The target is a peptidase C39 domain-containing protein from Sphingomonadales.

Target sequence: MKTIKQKEENDCGVACVAMLANASYDEARHAVYKMGRSKLTKTKDLHEALIKLGRKPLSARRKPFGKKALSDLDTDALVFAELKDGDNSKHWMVWDTKAKTLRDPYHTKYEHRLRGYVSVE

Starting nanobody sequence: QVQLQESGGGLVQAGGSLRLSCAASERTISDYNMGWYRQAPGKEREFVATISRGGSTDYADSVKGRFTISRDNAKNTVYLQMNSLKPEDTAVYYCAAVIDTPRLYIYYWGQGTQVTVSS

Modelled complex:
Amino acid sequence: MKTIKQKEENDCGVACVAMLANASYDEARHAVYKMGRSKLTKTKDLHEALIKLGRKPLSARRKPFGKKALSDLDTDALVFAELKDGDNSKHWMVWDTKAKTLRDPYHTKYEHRLRGYVSVE
Amino acid sequence: QVQLQESGGGLVQAGGSLRLSCAASERTISDYNMGWYRQAPGKEREFVATISRGGSTDYADSVKGRFTISRDNAKNTVYLQMNSLKPEDTAVYYCAAVIDTPRLYIYYWGQGTQVTVSS
């Protein structure tokens, strides 16, 4: 899996779909937005896009981490976080379990708080 | 915050061995998962090996059976024993201390040490 950067202000979810599906940014963008405008994505939008692109998200909703750390996951995952930027900005990232790497579509100076994940086979 | 300094890199012939060390300061490594990553010119930094706080290890497929990660919490040091080195192992090797909790995943990086494997 190769890190893919977001190209717009609100398209971090598109970059995550591209990484997980081994697809181009443009293919992922079409799967997420179809013919629509760029906007912040819901978990269901990313779930549907991954299915269209041939991956298997294991749930339609995010799971909380509970006591589980990222390295405890044995699958790739969509990772949902909030940034400590004063606004709790929502952000999507990818856990690449084979590479032991949290891949971030956007380089930010802000610390994040992990809020949930969707495992992807 | 934890500070990391790698050492033990250098030039070695293919088939040779090197042992990398990562000395930590300001914090004890006992609280961190530790790892080695590497970066060749023009490539992204890639995973090599990890060792958890509990001593559980994992390796990239490309180094399994050749590289061994270990930790010595009493010396506050992590090691990477690299055997049967290949030209493809040429890279800058980085030590990482990782906070890996349900709420946070953060890397703290060393400065790196160059490993060059000649054919």

All structures and binding effects here are computed predictions, not measurements.

Problem: The binder's Tyr105, in the CDR3 loop, rests against the target's Leu70, Trp95 and Leu102. What does a larger ring, Y105W, do there?

Solution: The mutant is a much poorer predicted binder than the start, and it cannot be placed reliably on the target. This hydrophobic patch may lack room for tryptophan.

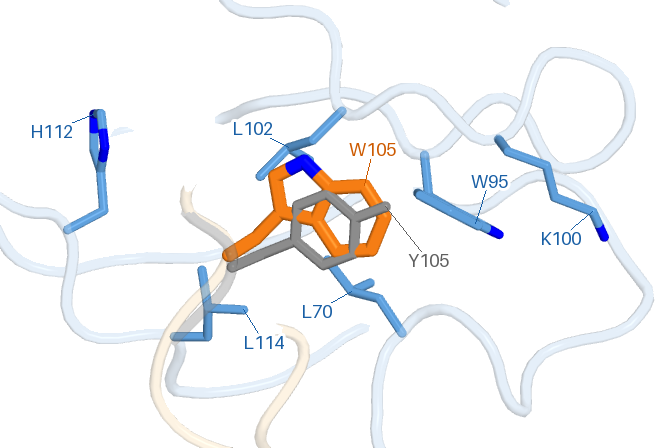
Y105W, with the old side chain gray, the new one orange, and target residues including Leu70, Trp95 and Leu102 blue. Here and below, any dashes link polar atoms that lie close in one sampled model; a bond that most other predictions lack is treated as absent in the text.

Problem: Thr101 in the binder's CDR3 only grazes the target's Ala69 and Leu114. How does the more hydrophobic T101I fare?

Solution: It is predicted to weaken binding, and its contacts are uncertain. Isoleucine keeps threonine's branching, so the lost hydroxyl or the added bulk may be responsible.

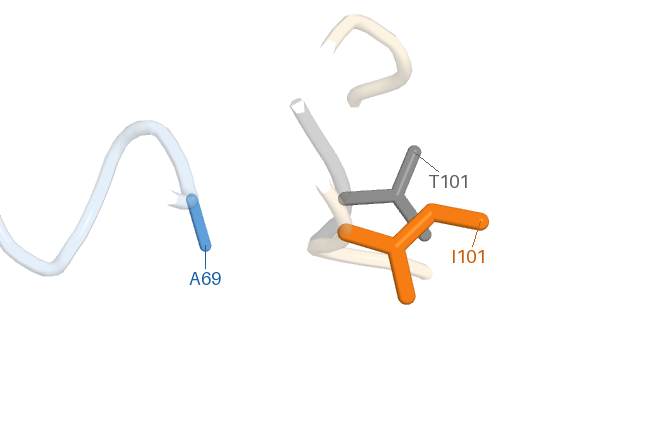
T101I beside the target's Ala69.

Problem: The binder's Arg53, in CDR2, has no consistent contact with the target. Does R53S matter?

Solution: The edit is computed to be strongly unfavorable, and no dependable binding mode emerges. The contacts do not explain this result.

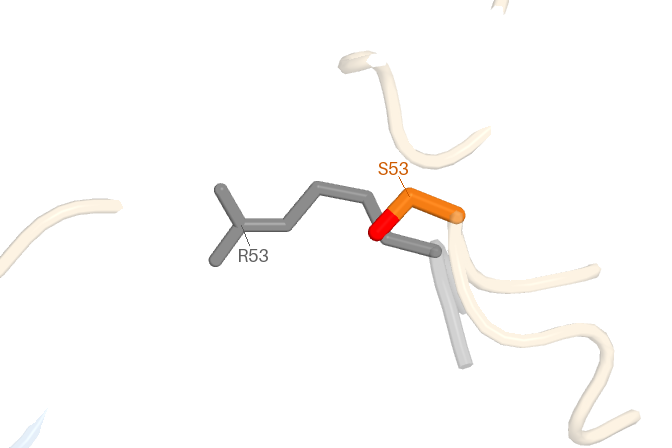
R53S, with no target residue near enough to be drawn.

Problem: Asp100 in the binder's CDR3 hydrogen-bonds to the backbone of the target's Leu70 and Ser71, and to the Ser71 side chain. What if D100N removes its charge?

Solution: The mutant is a poorer predicted binder, with an unsettled position on the target. Asparagine is similar in shape, but its amide probably accepts these hydrogen bonds less well than a carboxylate.

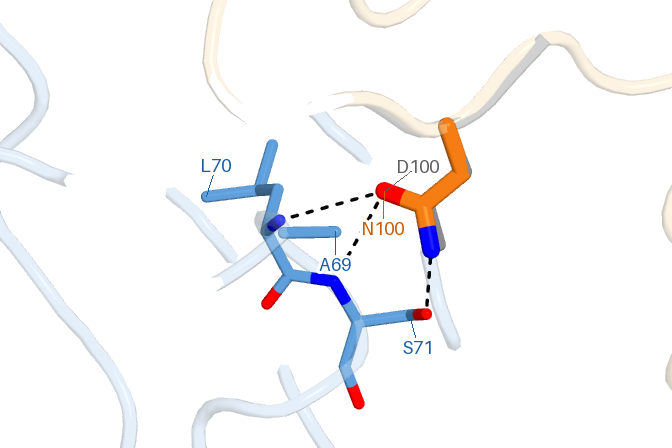
D100N beside the target's Ala69, Leu70 and Ser71.

Problem: Return to the binder's Thr101 and its light contact with the target's Ala69 and Leu114. What does an aromatic ring, T101Y, bring?

Solution: It is predicted to diminish binding sharply, leaving no trustworthy complex. Tyrosine also carries a hydroxyl, but on a ring that may be too large for this part of the loop.

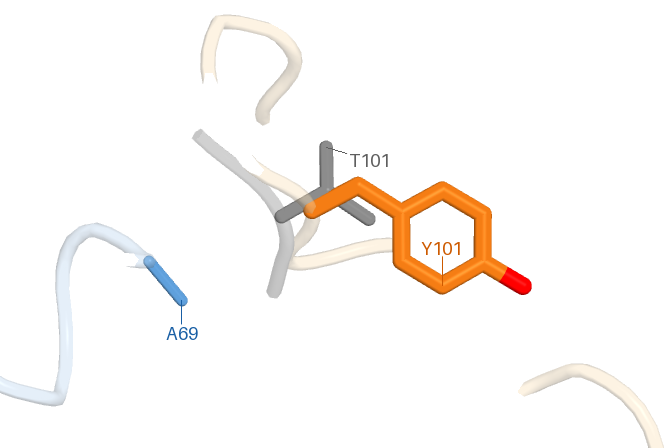
T101Y near the target's Ala69.

Problem: The binder's Arg103, in CDR3, forms a backbone-to-backbone hydrogen bond with the target's Leu114 and lies near the target's Arg113, which is also positive. What follows from R103P?

Solution: Predicted binding is about the same, so the start remains the running best. Proline keeps the backbone bond and leans on Arg113. The binder's Asp100 gains packing with the target's Leu70, while the binder's Pro102 shifts from the target's Gly66, Lys67 and Lys68 to Phe65 and Ala69. The backbone may matter more here than the side chain.

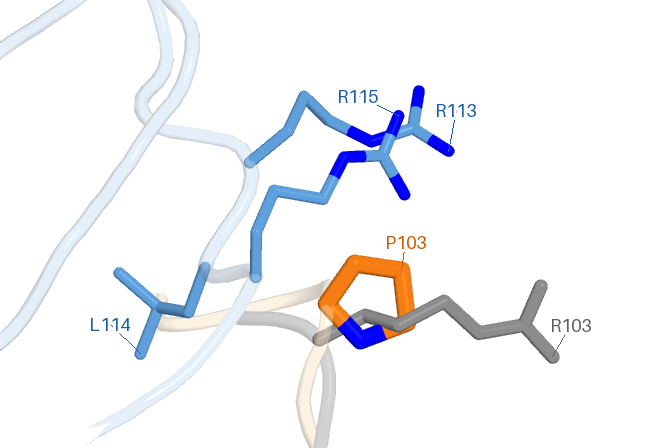
R103P with the target's Arg113, Leu114 and Arg115.

Problem: Asn33 in the binder's CDR1 just brushes the target's Ser71. How does the bulkier N33Y compare?

Solution: It is a far poorer predicted binder, and its placement is unclear. The ring might crowd the spot where the binder's Asp100 meets Ser71.

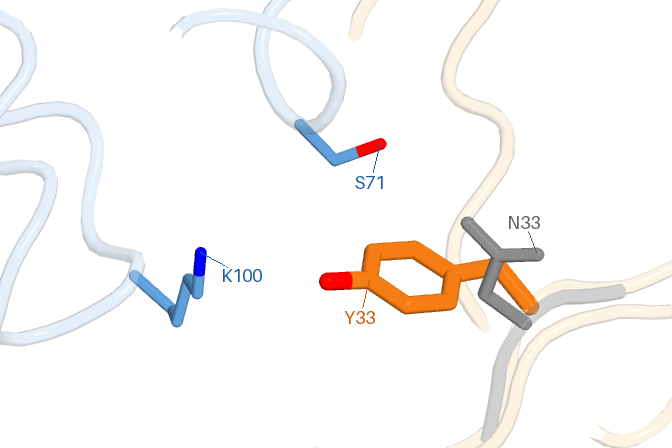
N33Y with the target's Ser71 and Lys100.

Problem: The binder's Asp100 hydrogen-bonds to the target's Leu70 and Ser71. What happens when D100A trims it to a methyl group?

Solution: The edit is predicted to weaken binding greatly, and no reliable complex results. Alanine's side chain cannot hydrogen-bond at all, which may be why it costs more than asparagine.

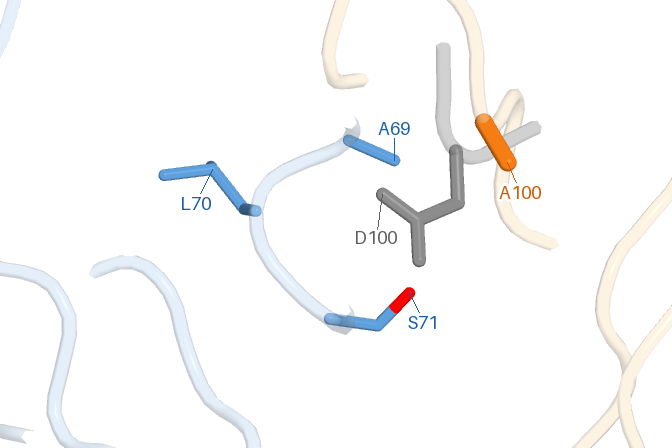
D100A next to the target's Ala69, Leu70 and Ser71.

Problem: The binder's Asn33 sits at the edge of the target's Ser71. What does N33D, which keeps the size and adds a negative charge, do?

Solution: It is computed to be highly unfavorable, with contacts too uncertain to read. Size alone therefore cannot explain this position. The neutral amide may be needed, although its faint contact does not show why.

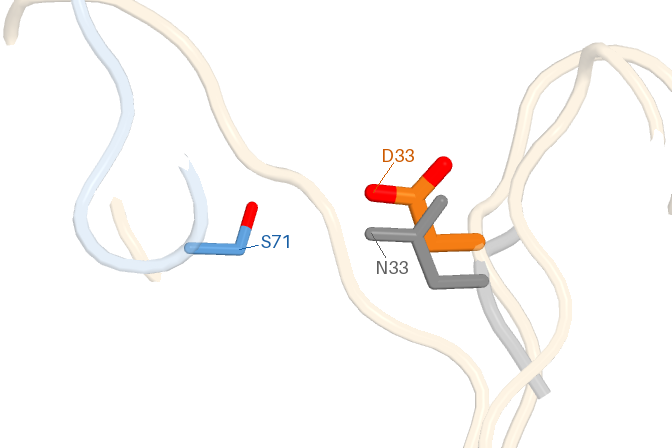
N33D near the target's Ser71.

Problem: Ile106 in the binder's CDR3 lies against the target's Glu111. What comes of I106Y?

Solution: The mutant is a much poorer predicted binder and has no well-defined position. A compact aliphatic side chain may fit here more easily than a long ring.

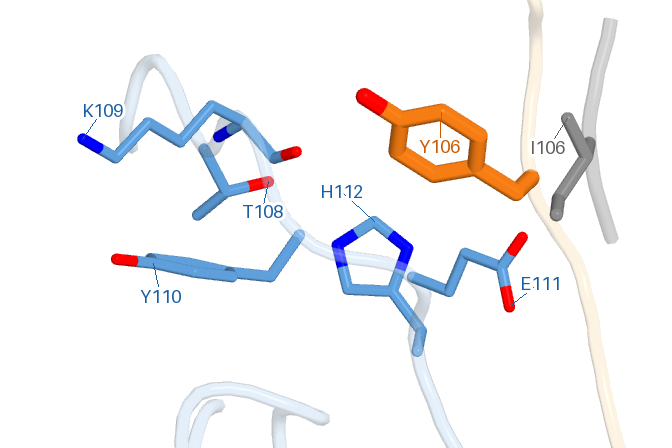
I106Y with the target's stretch from Thr108 to His112.

Problem: Pro102 in the binder's CDR3 nestles against the target's loop of Gly66, Lys67 and Lys68. What is the effect of P102W?

Solution: It is predicted to diminish binding severely, leaving the arrangement unresolved. Tryptophan adds bulk and releases proline's backbone restraint, and either could spoil the fit between the loops.

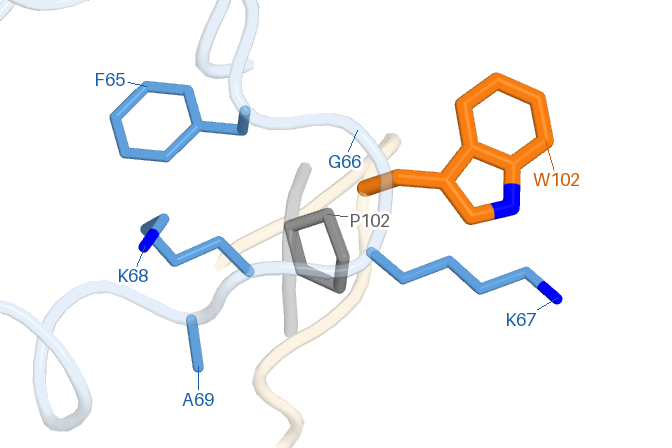
P102W with the target's loop from Phe65 to Ala69.

Problem: Tyr107 in the binder's CDR3 hydrogen-bonds to the backbone of the target's Lys100. How does Y107R fare?

Solution: It is predicted to strengthen binding and replaces the start as the running best. Arginine also bonds to the Lys100 backbone. Its flexible, charged side chain may be a better donor to the carbonyl, though the contacts alone do not explain the gain.

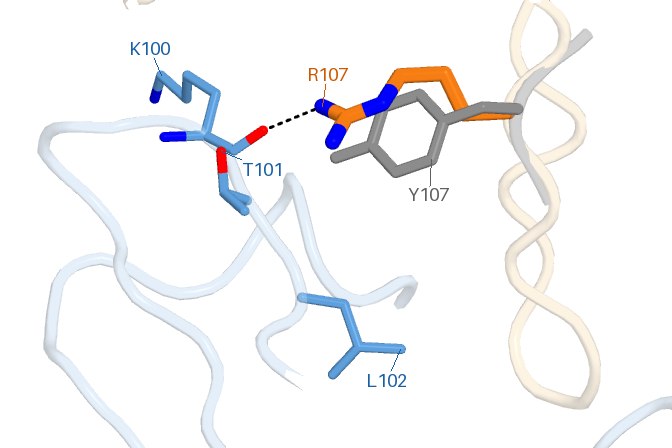
Y107R with the target's Lys100, Thr101 and Leu102.

Problem: The binder's Tyr105 sits on the target's Leu70, Trp95 and Leu102. With Y107R in place, what does removing its hydroxyl through Y105F do?

Solution: The mutant is a better predicted binder and becomes the running best. Phenylalanine keeps the packing, and a backbone hydrogen bond to the target's His112 appears. The smaller side chain probably settles more comfortably into the patch.

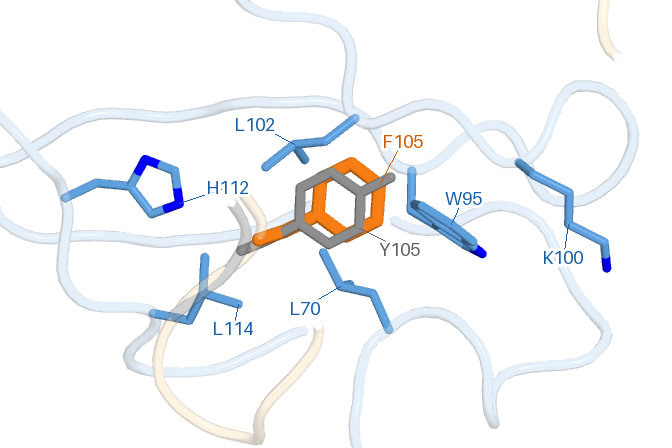
Y105F among the target's Leu70, Trp95, Leu102 and His112.

Problem: The binder's Ile106 now only skims the target's Glu111. Does moving its branch point with I106L make a difference?

Solution: The edit is computed to be roughly neutral and is not kept. Leucine makes only glancing contact with the target's Glu111 and His112, so similarly sized aliphatic residues seem interchangeable here.

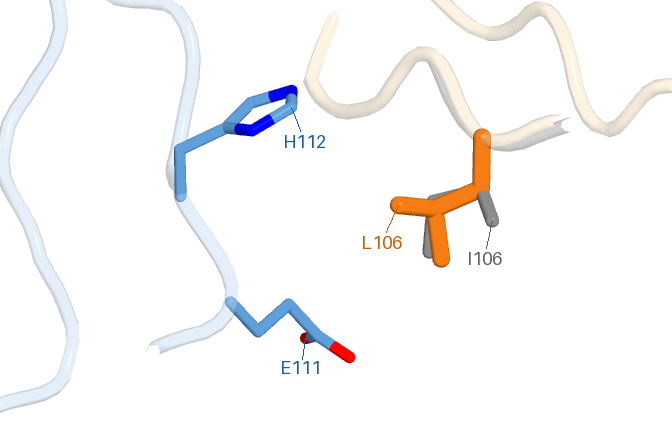
I106L beside the target's Glu111 and His112.

Problem: The binder's Thr101 still makes marginal contact with the target's Ala69 and Leu114. What if T101G removes its side chain?

Solution: This is a far poorer predicted binder than the running best, with no dependable placement. Since larger and smaller replacements both lose, threonine may help shape CDR3.

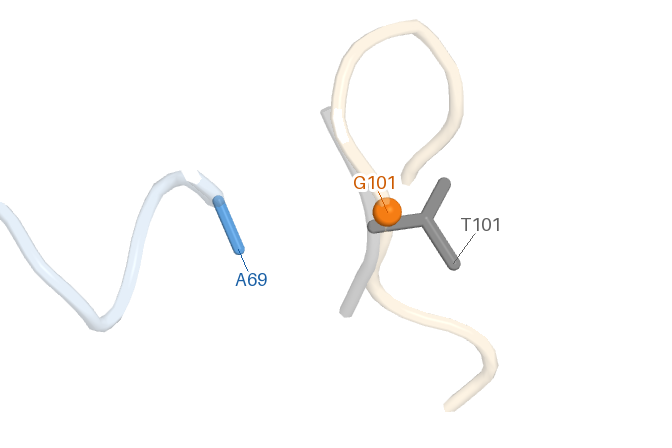
T101G next to the target's Ala69.

Problem: The binder's Phe105 contacts the target's Leu70, Trp95 and Leu102 and has a backbone hydrogen bond to His112. How does a smaller, more polar ring, F105H, compare?

Solution: It is predicted to boost binding and is carried forward. Histidine retains those contacts. Elsewhere, the binder's Glu44 loses its salt bridge to the target's Arg103, and the binder's Asp100 loses its bond to the target's Leu70 backbone. The contacts do not explain the gain, but the order from tryptophan through tyrosine and phenylalanine to histidine suggests that smaller rings fit better.

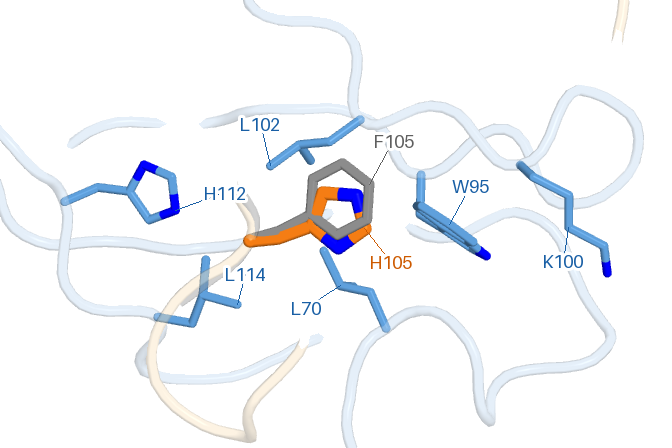
F105H among the target's Leu70, Trp95, Leu102 and His112.

Problem: The binder's Asp100 now rests on the target's Ser71, hydrogen-bonding to its backbone and side chain. What does lengthening it with D100E do?

Solution: The edit is computed to be unfavorable and is dropped. Glutamate keeps the bond to the Ser71 side chain and meets the target's Ala69, but loses the backbone bond. The extra methylene probably pushes the carboxylate out of position.

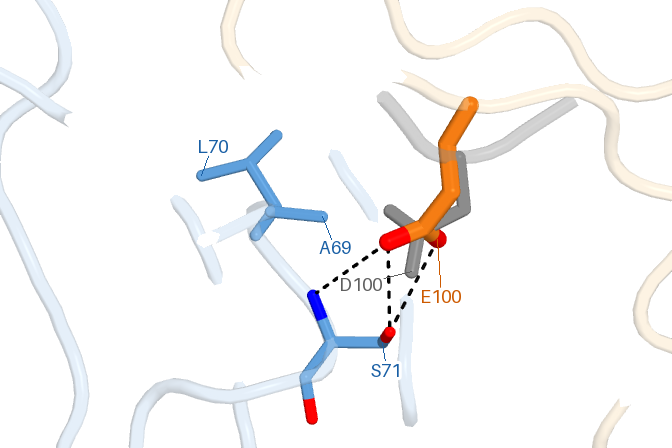
D100E with the target's Ala69, Leu70 and Ser71.

Problem: The binder's Arg103 lies against the target's like-charged Arg113 and pairs backbones with the target's Leu114. What does R103H change?

Solution: Predicted binding is essentially unchanged, and the running best stands. Histidine keeps both the packing and the backbone bond. As with proline, removing the positive charge brings no clear gain, which suggests that the repulsion costs little.

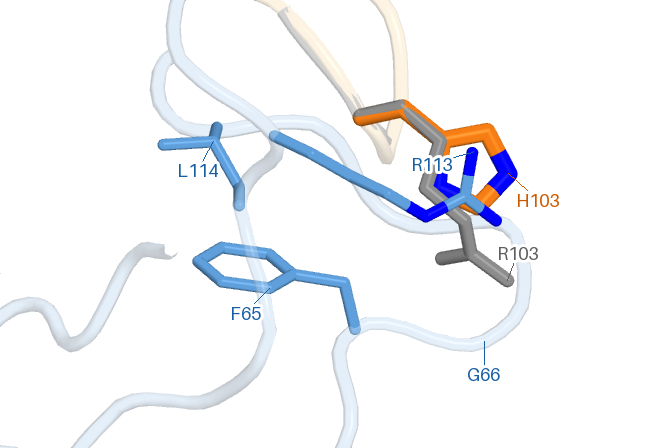
R103H with the target's Phe65, Gly66, Arg113 and Leu114.

The best design overall carries Y105H/Y107R and is a far better predicted binder than the start, with a confidently modelled interface.

Final sequence: QVQLQESGGGLVQAGGSLRLSCAASERTISDYNMGWYRQAPGKEREFVATISRGGSTDYADSVKGRFTISRDNAKNTVYLQMNSLKPEDTAVYYCAAVIDTPRLHIRYWGQGTQVTVSS

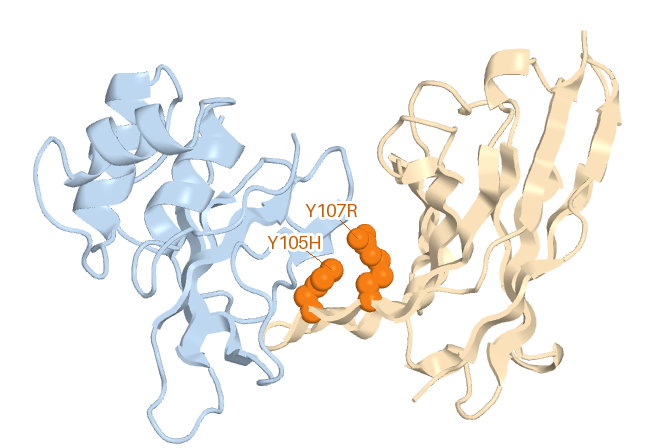
The final complex, with the target pale blue, the binder pale orange, and the Y105H/Y107R side chains as orange spheres.

What, then, does this target want from a binder? The predictions favor an interface carried largely by CDR3. Binder position 105 does best with a small ring, histidine among those tried, against the target's Leu70, Trp95 and Leu102. Position 107 favors arginine over tyrosine, and in the final model it hydrogen-bonds to the target's Lys100 backbone and Thr101. Position 100 favors the short carboxylate of aspartate at the target's Ser71, followed by threonine at 101 and proline at 102. Position 106 accepts isoleucine or leucine, while 103 tolerates arginine, proline or histidine, each keeping the backbone bond. Outside CDR3, the binder's Tyr37, Phe47 and Asp58 gather around the target's Lys100, though no mutant tests them.

The predictions disfavor large rings at binder positions 33, 101, 102 and 106, tryptophan at 105, isoleucine or glycine at 101, and neutralizing or lengthening Asp100. They also favor keeping the binder's Asn33 and Arg53, since a residue with little or no target contact is not necessarily free to change.